A single loop glutamine sat at the centre of this binding site, hydrogen-bonded to the backbone of all three CDR loops of a nanobody. It belonged to our target, cyclin-dependent kinases regulatory subunit 1 from Arabidopsis thaliana. Every structure and binding effect here was computed, and none was measured.

Here is the target: MGQIQYSEKYFDDTFEYRHVVLPPEVAKLLPKNRLLSENEWRAIGVQQSRGWVHYAVHRPEPHIMLFRRPLNYQQQQENQAQNMLVK

And here is the starting nanobody: EVQLVESGGGVVQPGRSLRLSCAASGFRYLNYGMHWVRQAPGKGLEWIGNIWGDGDTSYNPSLKSLVTISRDDSTNTLYLQMNSLRAEDTAIYYCARLGFGGNEFDYWGKGTLVTVSS

Computed backbone of the complex, before any changes:
């Protein structure tokens, strides 16, 4: 499986943005012409930090996913990972 | 085959610092979130923190001022820097790989023992 690549972040007044470049093996798993939920893009192997929203489809190069999150996003750091350990 | 091997544990005096390593092999390291977890004698597992595939880090709030997680992409090695060590930091320290979907840790190292003793 090829490497998933993360762009540098870029910004407007409201959001920070990034794009994620999928290798061919992962790109085959993308549904055509629709946005994925966080659970869906994590399921295909995108393991980026929390709060990112797949906000647009990049039609010229569909293996590139477009993400954004609010500039004031506050990330919960403890409760989800610790909960995985109590099982 | 996926392997995670921790190292750098040992006996250390209170107030000192220690850096643990986790060497990863058998998978594309940069595609996975990697976590540090510890277990003190007679206690349950405690999450320390992680580095996501995109390089961002998250930490247990109770430990955040004492620890730093980093990785070296050229050697596929995860690090845990621990500062101002205390007796209660005595534990076995594990690295763990986050499985796809983000709901389970699918591979664990054998752990490395850190003993903080005056």
């Amino acid at each position: 499986m090829g490497q998933i690549q993360y762009s540098e972040k870029y910004f407007d007044d409201t959001f920070e943005y990034r794009h994620v470049v999928l290798p061919p093996e992962v790109a085959k798993l993308l549904p055509k012409n629709r946005l994925l939920s966080e659970n869906e893009w994590r399921a295909i192997g995108v393991q980026q930090s929390r709060g990112w929203v797949h906000y647009a489809v990049h039609r010229p190069e569909p293996h590139i996913m477009l993400f954004r999150r609010p500039l004031n996003y506050q990330q919960q750091q403890e409760n989800q990972a610790q909960n995985m350990l109590v099982k | 085959e996926v392997q995670l091997v921790e190292s750098g544990g040992g006996v250390v005096q209170p107030g000192r610092s220690l850096r643990l390593s986790c060497a990863a092999s058998g998978f594309r390291y940069l595609n996975y979130g990697m976590h540090w977890v510890r277990q003190a004698p007679g206690k349950g597992l405690e999450w320390i923190g992680n580095i996501w595939g995109d390089g961002d880090t998250s930490y247990n709030p109770s430990l955040k001022s004492l620890v730093t997680i980093s990785r070296d992409d050229s050697t596929n090695t995860l690090y845990l820097q621990m500062n101002s060590l205390r007796a209660e930091d005595t534990a076995i320290y594990y690295c763990a790989r986050l499985g796809f979907g983000g709901n389970e840790f699918d591979y664990w190292g054998k752990g490395t023992l850190v003993t903080v003793s005056s």

With each chain numbered sequentially, without an antibody scheme, that glutamine was Gln47. Around it, the binder's CDR1 met the target's N-terminus, CDR2 covered Gln48 to Arg50 and reached Arg18, and the framework joined CDR3 against a helix bearing Met84 and Leu85. Each step started from the current lead, the best design up to that point.

## Step 1: G101W

Versus the starting design, the G101W variant was predicted to be a far weaker binder. Gly101, in CDR3, had only grazed target Arg42 and Ala43, and with tryptophan the nanobody could not be placed reliably. The large indole probably lacked room.

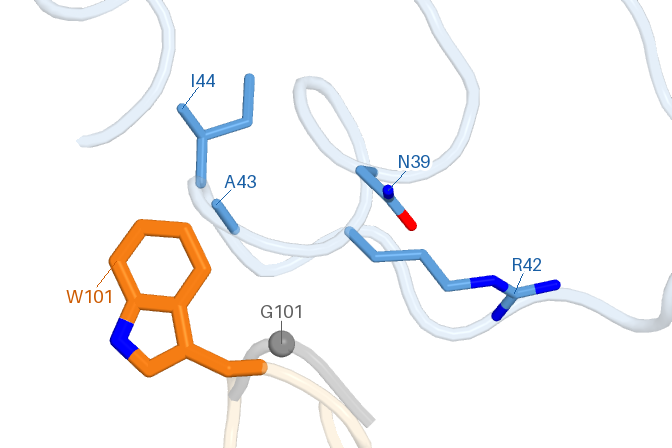
G101W is overlaid on the earlier pose, with the old residue gray, the new one orange, and target Asn39, Arg42, Ala43 and Ile44 blue. The close-ups each come from a single predicted structure, whose polar contacts are dashed; the discussion ignores those that don't recur across predictions.

## Step 2: R28T

R28T strengthened predicted binding, and the variant became the current lead. In CDR1, threonine kept arginine's hydrogen bond to the backbone of target Met1 and its packing against Gln3, while giving up Gly2. A short polar side chain may do this job with less flexibility to lose. Contacts also shifted elsewhere, including a lost salt bridge from binder Asp56 to target Lys9, so that explanation is tentative.

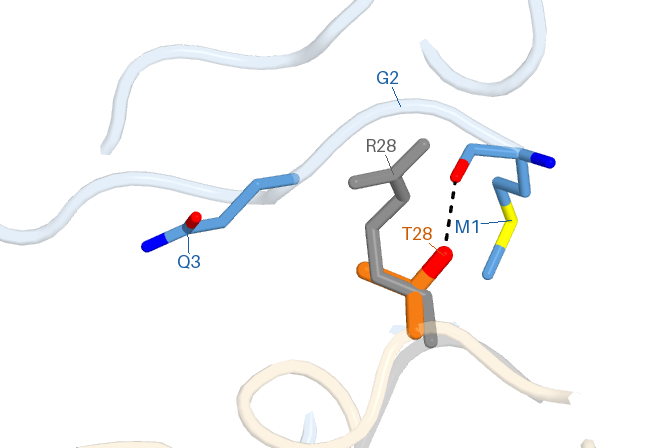
R28T is shown beside target Met1, Gly2 and Gln3.

## Step 3: G33N, W52L and D54A

Once G33N, W52L and D54A were introduced, the modelled interaction weakened sharply, and no dependable pose remained. In the lead, binder Gly33 had bonded to target Gln47, binder Trp52 had lain against Arg42 and Gln48 to Arg50, and binder Asp54 had paired with Arg18. With all three changed together, we cannot divide the blame.

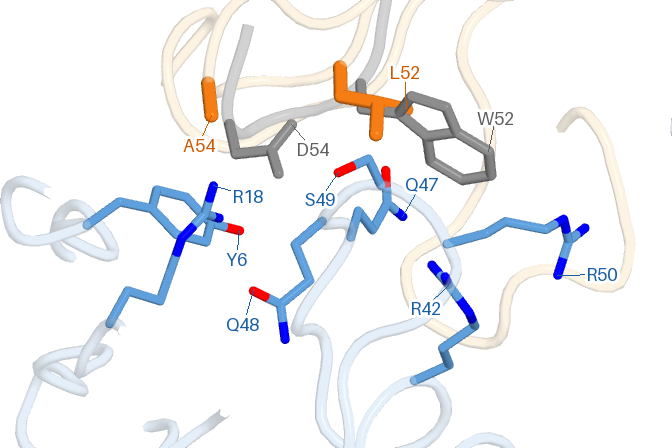
D54A and W52L are overlaid on the earlier pose near target Arg18, Gln48, Ser49 and Arg50.

## Step 4: G101M

Against the current lead, the G101M variant was probably much the weaker binder. Glycine's faint contact with target Arg42 and Ala43 again gave way to an uncertain placement. Methionine is slimmer and more flexible than tryptophan, but apparently that was not enough.

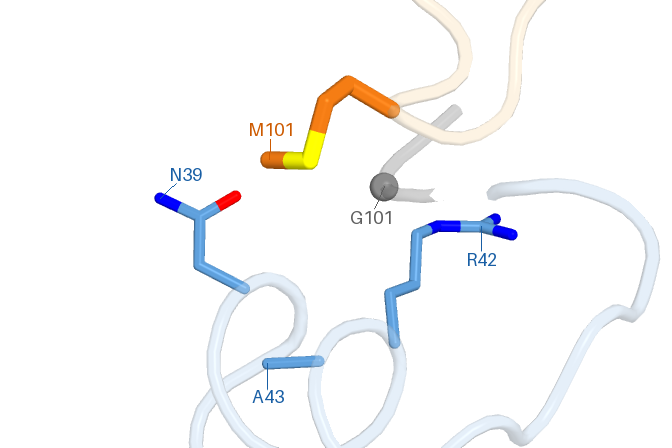
G101M is shown with target Asn39, Arg42 and Ala43.

## Step 5: L30S

L30S improved computed binding and joined R28T in the current lead. Leucine in CDR1 had rested against target Gln3, whereas serine hydrogen-bonded to it, and a hydroxyl is plausibly the better partner for a polar amide. Binder Trp47 and Pro61 also regained packing against target Glu78.

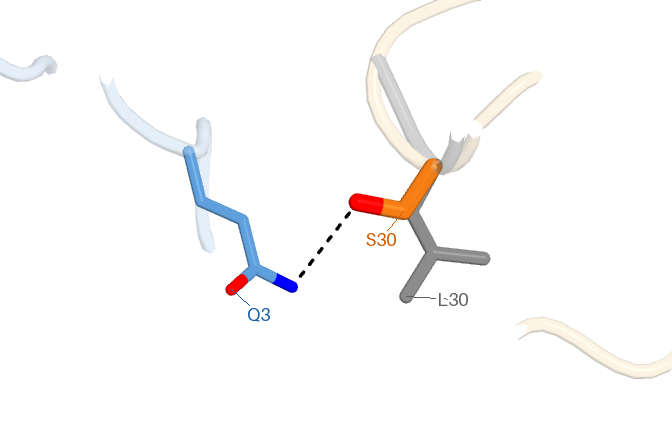
L30S is shown next to target Gln3.

## Step 6: N31L

With N31L in place, the predicted interaction weakened greatly. The CDR1 asparagine had hydrogen-bonded to the backbone of target Gly2 and Ile4 and packed against Gln3 and Ile4. Leucine, similar in size but unable to form those bonds, merely brushed target Gly45 and Gln47. A backbone hydrogen bond that binder Gly101 had by now formed with target Arg42 disappeared too.

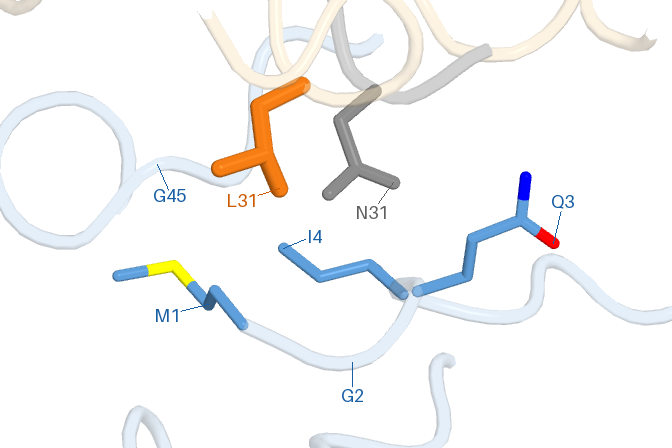
N31L is shown with target Met1 to Ile4 and Gly45.

## Step 7: F100L

Compared with the current lead, the F100L variant was expected to bind far more weakly. Phenylalanine in CDR3 had lain against target Gly45. Leucine instead engaged Gln47, through packing and a backbone hydrogen bond, while binder Gly101 lost its bond to target Arg42. The new contacts may have come at the price of a displaced loop.

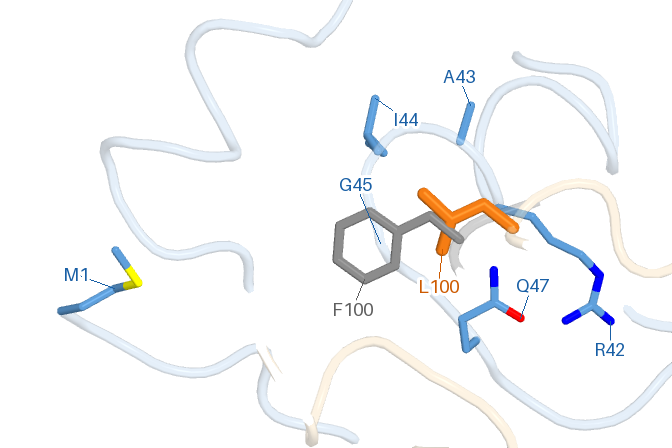
F100L is shown among target Arg42, Gly45 and Gln47.

## Step 8: G53A, F100I and F105L

Together, G53A, F100I and F105L strengthened modelled binding, and all three entered the current lead. In CDR2, Ala53 kept the backbone bond to target Gln47 and added packing against Gln47 and Tyr6, as though its methyl filled a small gap. In CDR3, Ile100 held the contact with target Gly45 that leucine had lost, while Leu105 kept target Met84 but released Leu85. No single substitution can take the credit.

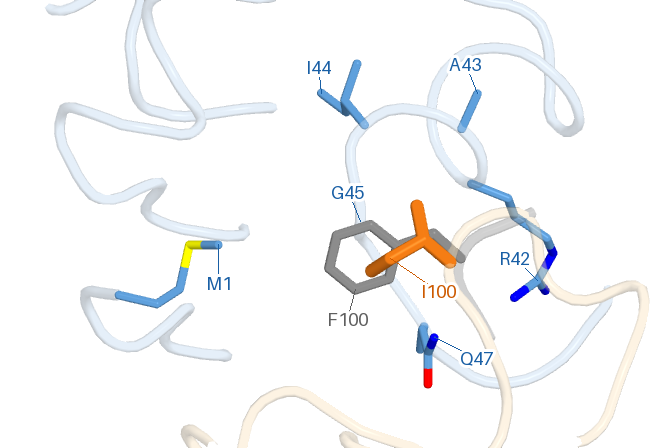
F100I is shown among target Arg42, Gly45 and Gln47.

## Step 9: D54Y

Once D54Y was introduced, the computed interaction became much weaker. The CDR2 aspartate had made a salt bridge to target Arg18 and hydrogen bonds to Ser49 and its backbone. Tyrosine retained only packing against Tyr6 and Arg18. A neutral ring seemed a poor replacement for a compact carboxylate facing a positive charge.

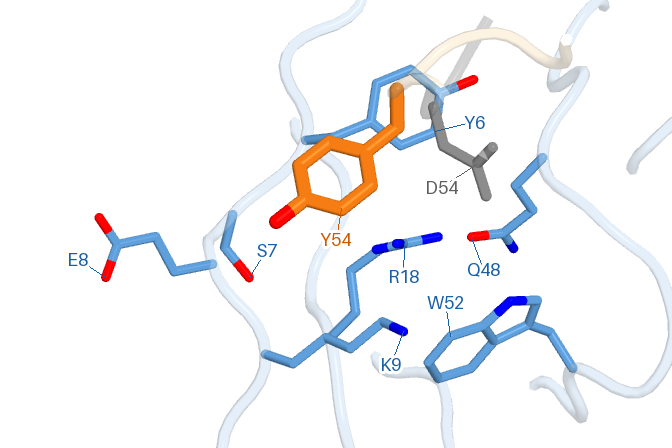
D54Y is shown with target Tyr6, Arg18 and Gln48.

## Step 10: Y59E, G101D and L105I

Versus the current lead, the variant with Y59E, G101D and L105I was predicted to bind far less well. Binder position 59 lost its slight touch on target Glu78, Asp101 lacked glycine's bond to target Arg42, and Ile105 no longer held target Met84. The framework's hydrogen bonds to target Gln82 also vanished. Any of these losses could have contributed.

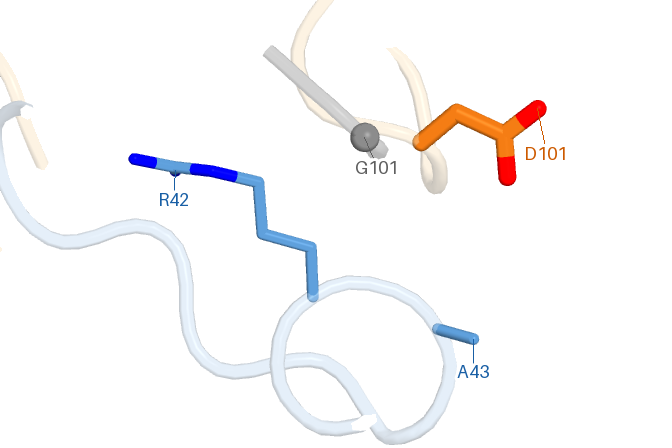
G101D is shown beside target Arg42 and Ala43.

## Step 11: N31L

N31L, now made on the newer lead, weakened predicted binding. This time leucine preserved the packing against target Gln3 and Ile4, but asparagine's hydrogen bonds were again missing, and binder Thr28 lost its bond to target Met1. Both attempts suggested that holding the N-terminus depended on the amide as well as on shape.

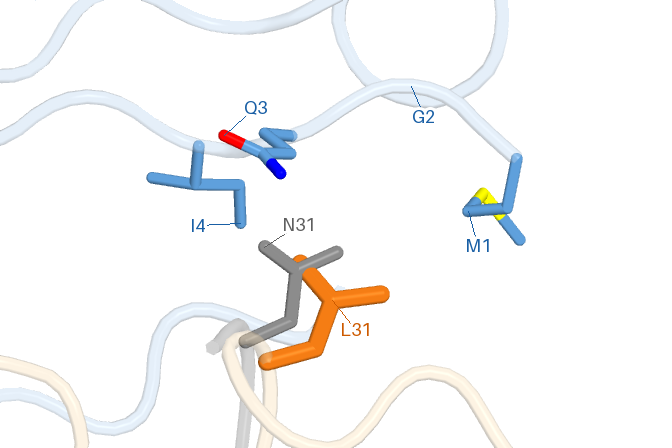
N31L is shown with target Met1, Gly2, Gln3 and Ile4.

## Step 12: G33F, A53G and I100F

After G33F, A53G and I100F, the modelled interaction weakened severely. The lead's contacts from these positions to target Gln47, Tyr6 and Gly45 gave way to an unreliable pose. Because binder Gly53 and Phe100 had both appeared in earlier leads, suspicion fell on Phe33, though this step did not isolate it.

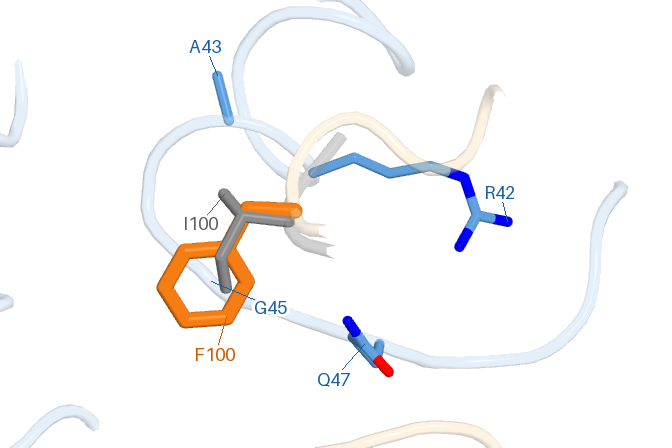
I100F is shown with target Arg42, Ala43, Gly45 and Gln47.

## Step 13: S30N, W52D and D54T

Beside the current lead, the variant with S30N, W52D and D54T was computed to be a much weaker binder. Its Asn30 packed against target Gln3. In CDR2, Asp52 gained a bond to the backbone of target Ser49 but lacked tryptophan's reach to Arg42 and Arg50, and Thr54 lost both the Arg18 salt bridge and aspartate's bonds to Ser49. The CDR2 losses offered a likely explanation, though the effects were not separated.

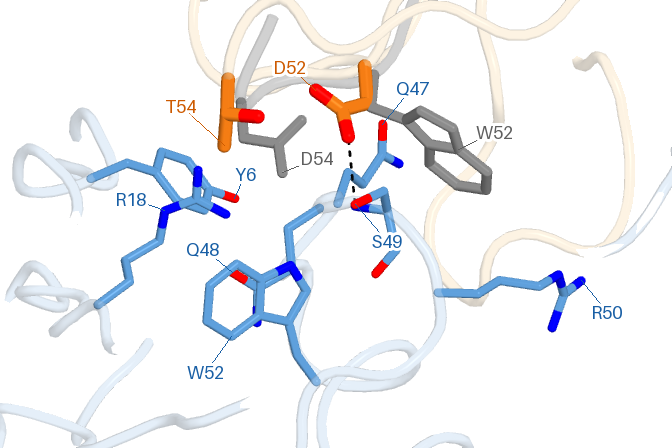
D54T and W52D are shown with target Tyr6, Arg18 and Gln47 to Arg50.

## Step 14: N31S, D54E and S58D

N31S, D54E and S58D greatly weakened predicted binding. Binder Glu54 reproduced the aspartate's contacts, and position 58 only traded a faint touch on target Glu78 for one on Gln75. Binder Ser31, however, lost the bonds to target Gly2 and Ile4. That was the clearest loss, but a longer acid or an added charge could have carried costs of its own.

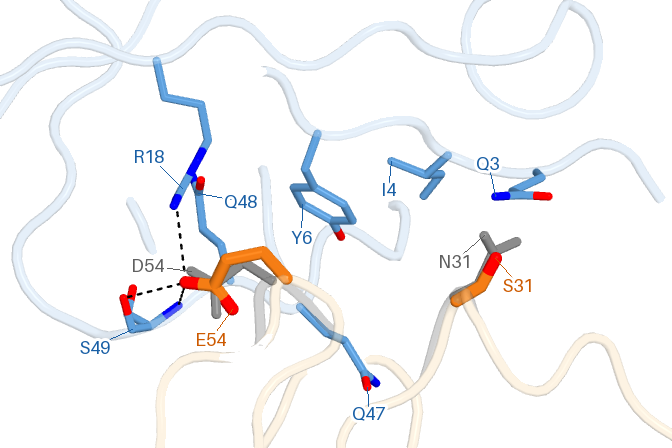
D54E and N31S are shown with target Gln3, Ile4, Arg18 and Ser49.

## Step 15: H35L

Once H35L was introduced, the computed interaction weakened. The CDR1 histidine had only skimmed target Ala81 and Met84, and leucine made no lasting contact. So small a change in contacts did not explain the result.

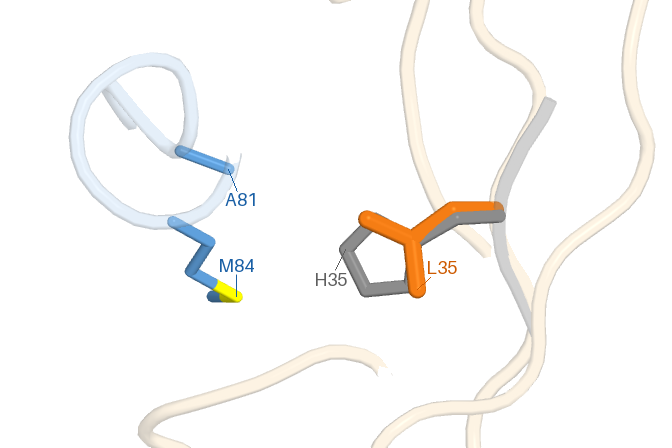
H35L is shown near target Ala81 and Met84.

## Step 16: G33F

Relative to the current lead, the G33F variant was expected to be far the weaker binder. Glycine in CDR1 had bonded through its backbone to target Gln47, and phenylalanine alone was enough to leave no trustworthy pose. The ring presumably obstructed that close approach.

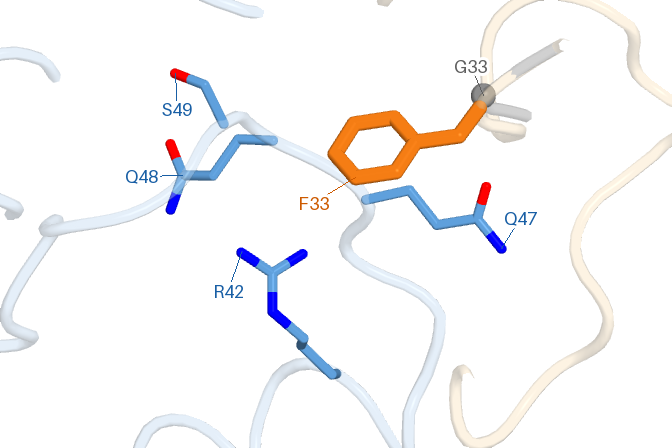
G33F is overlaid on the earlier pose near target Arg42, Gln47, Gln48 and Ser49.

## Step 17: G101N

G101N weakened modelled binding, though less drastically than tryptophan or methionine had on earlier leads. Asparagine lost the backbone bond to target Arg42, only grazing that residue and Ala43, and binder Ile100 came away from target Gly45. Even a modest side chain appeared to disturb this part of CDR3.

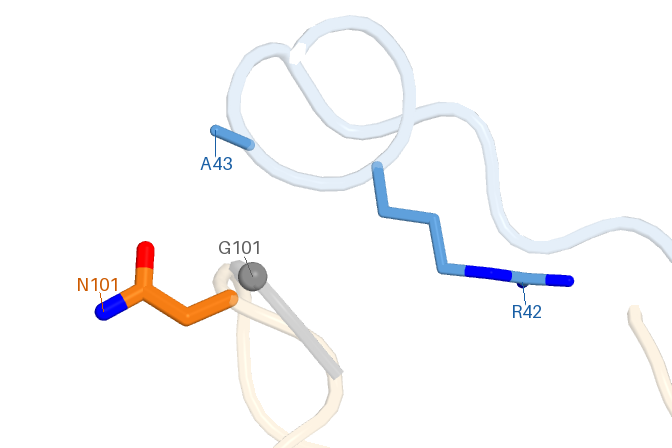
G101N is shown beside target Arg42 and Ala43.

## Step 18: G33Y

With G33Y, the predicted interaction became far weaker. Where glycine had bonded to target Gln47, tyrosine left the nanobody without a credible placement. Adding a hydroxyl to the ring brought no rescue, consistent with a problem of space.

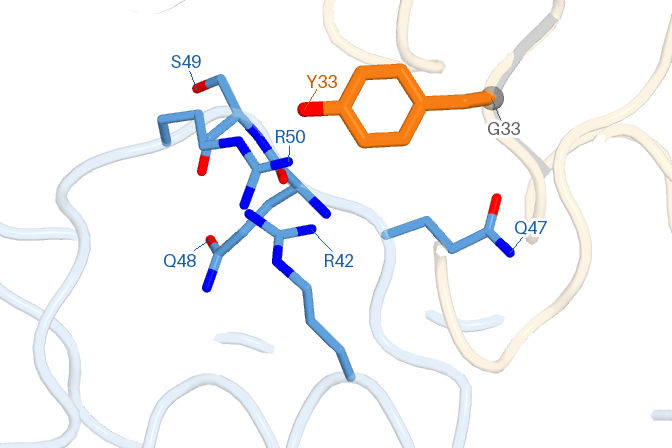
G33Y is overlaid on the earlier pose near target Arg42 and Gln47 to Arg50.

## What the predictions favored

The best design was the lead from step 8, carrying R28T, L30S, G53A, F100I and F105L. It had a confidently modelled interface and was predicted to bind far better than the start.

Here is its sequence: EVQLVESGGGVVQPGRSLRLSCAASGFTYSNYGMHWVRQAPGKGLEWIGNIWADGDTSYNPSLKSLVTISRDDSTNTLYLQMNSLRAEDTAIYYCARLGIGGNELDYWGKGTLVTVSS

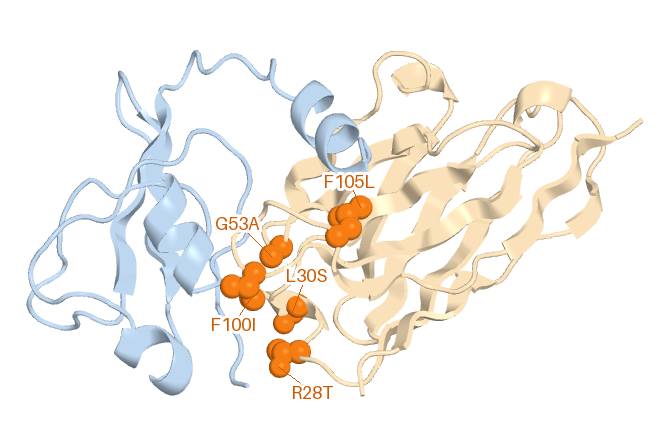
The final complex is shown with the target pale blue, the binder pale orange, and side chains that differ from the start as orange spheres.

So what did this target want? The predictions favored a close backbone approach to its Gln47 from binder positions 33, 53, 98 and 99. On either side, they favored binder Asn31, whose amide held the target's N-terminal backbone, and binder Asp54, whose carboxylate engaged Arg18 and Ser49, with the binder's broad Trp52 ring alongside. Hydrophobic binder residues at 37, 45, 98, 105 and 108 covered target Met84 and Leu85, though most were never varied.

Near the target's N-terminus, small polar residues were preferred at binder positions 28 and 30, while Ala53, Ile100 and Leu105 were supported only as a set. The changes to avoid, by these predictions, were leucine at 31, 35 or 100, removal of the acid at 54, and above all added bulk at 33 or 101, where glycine outperformed every replacement tried.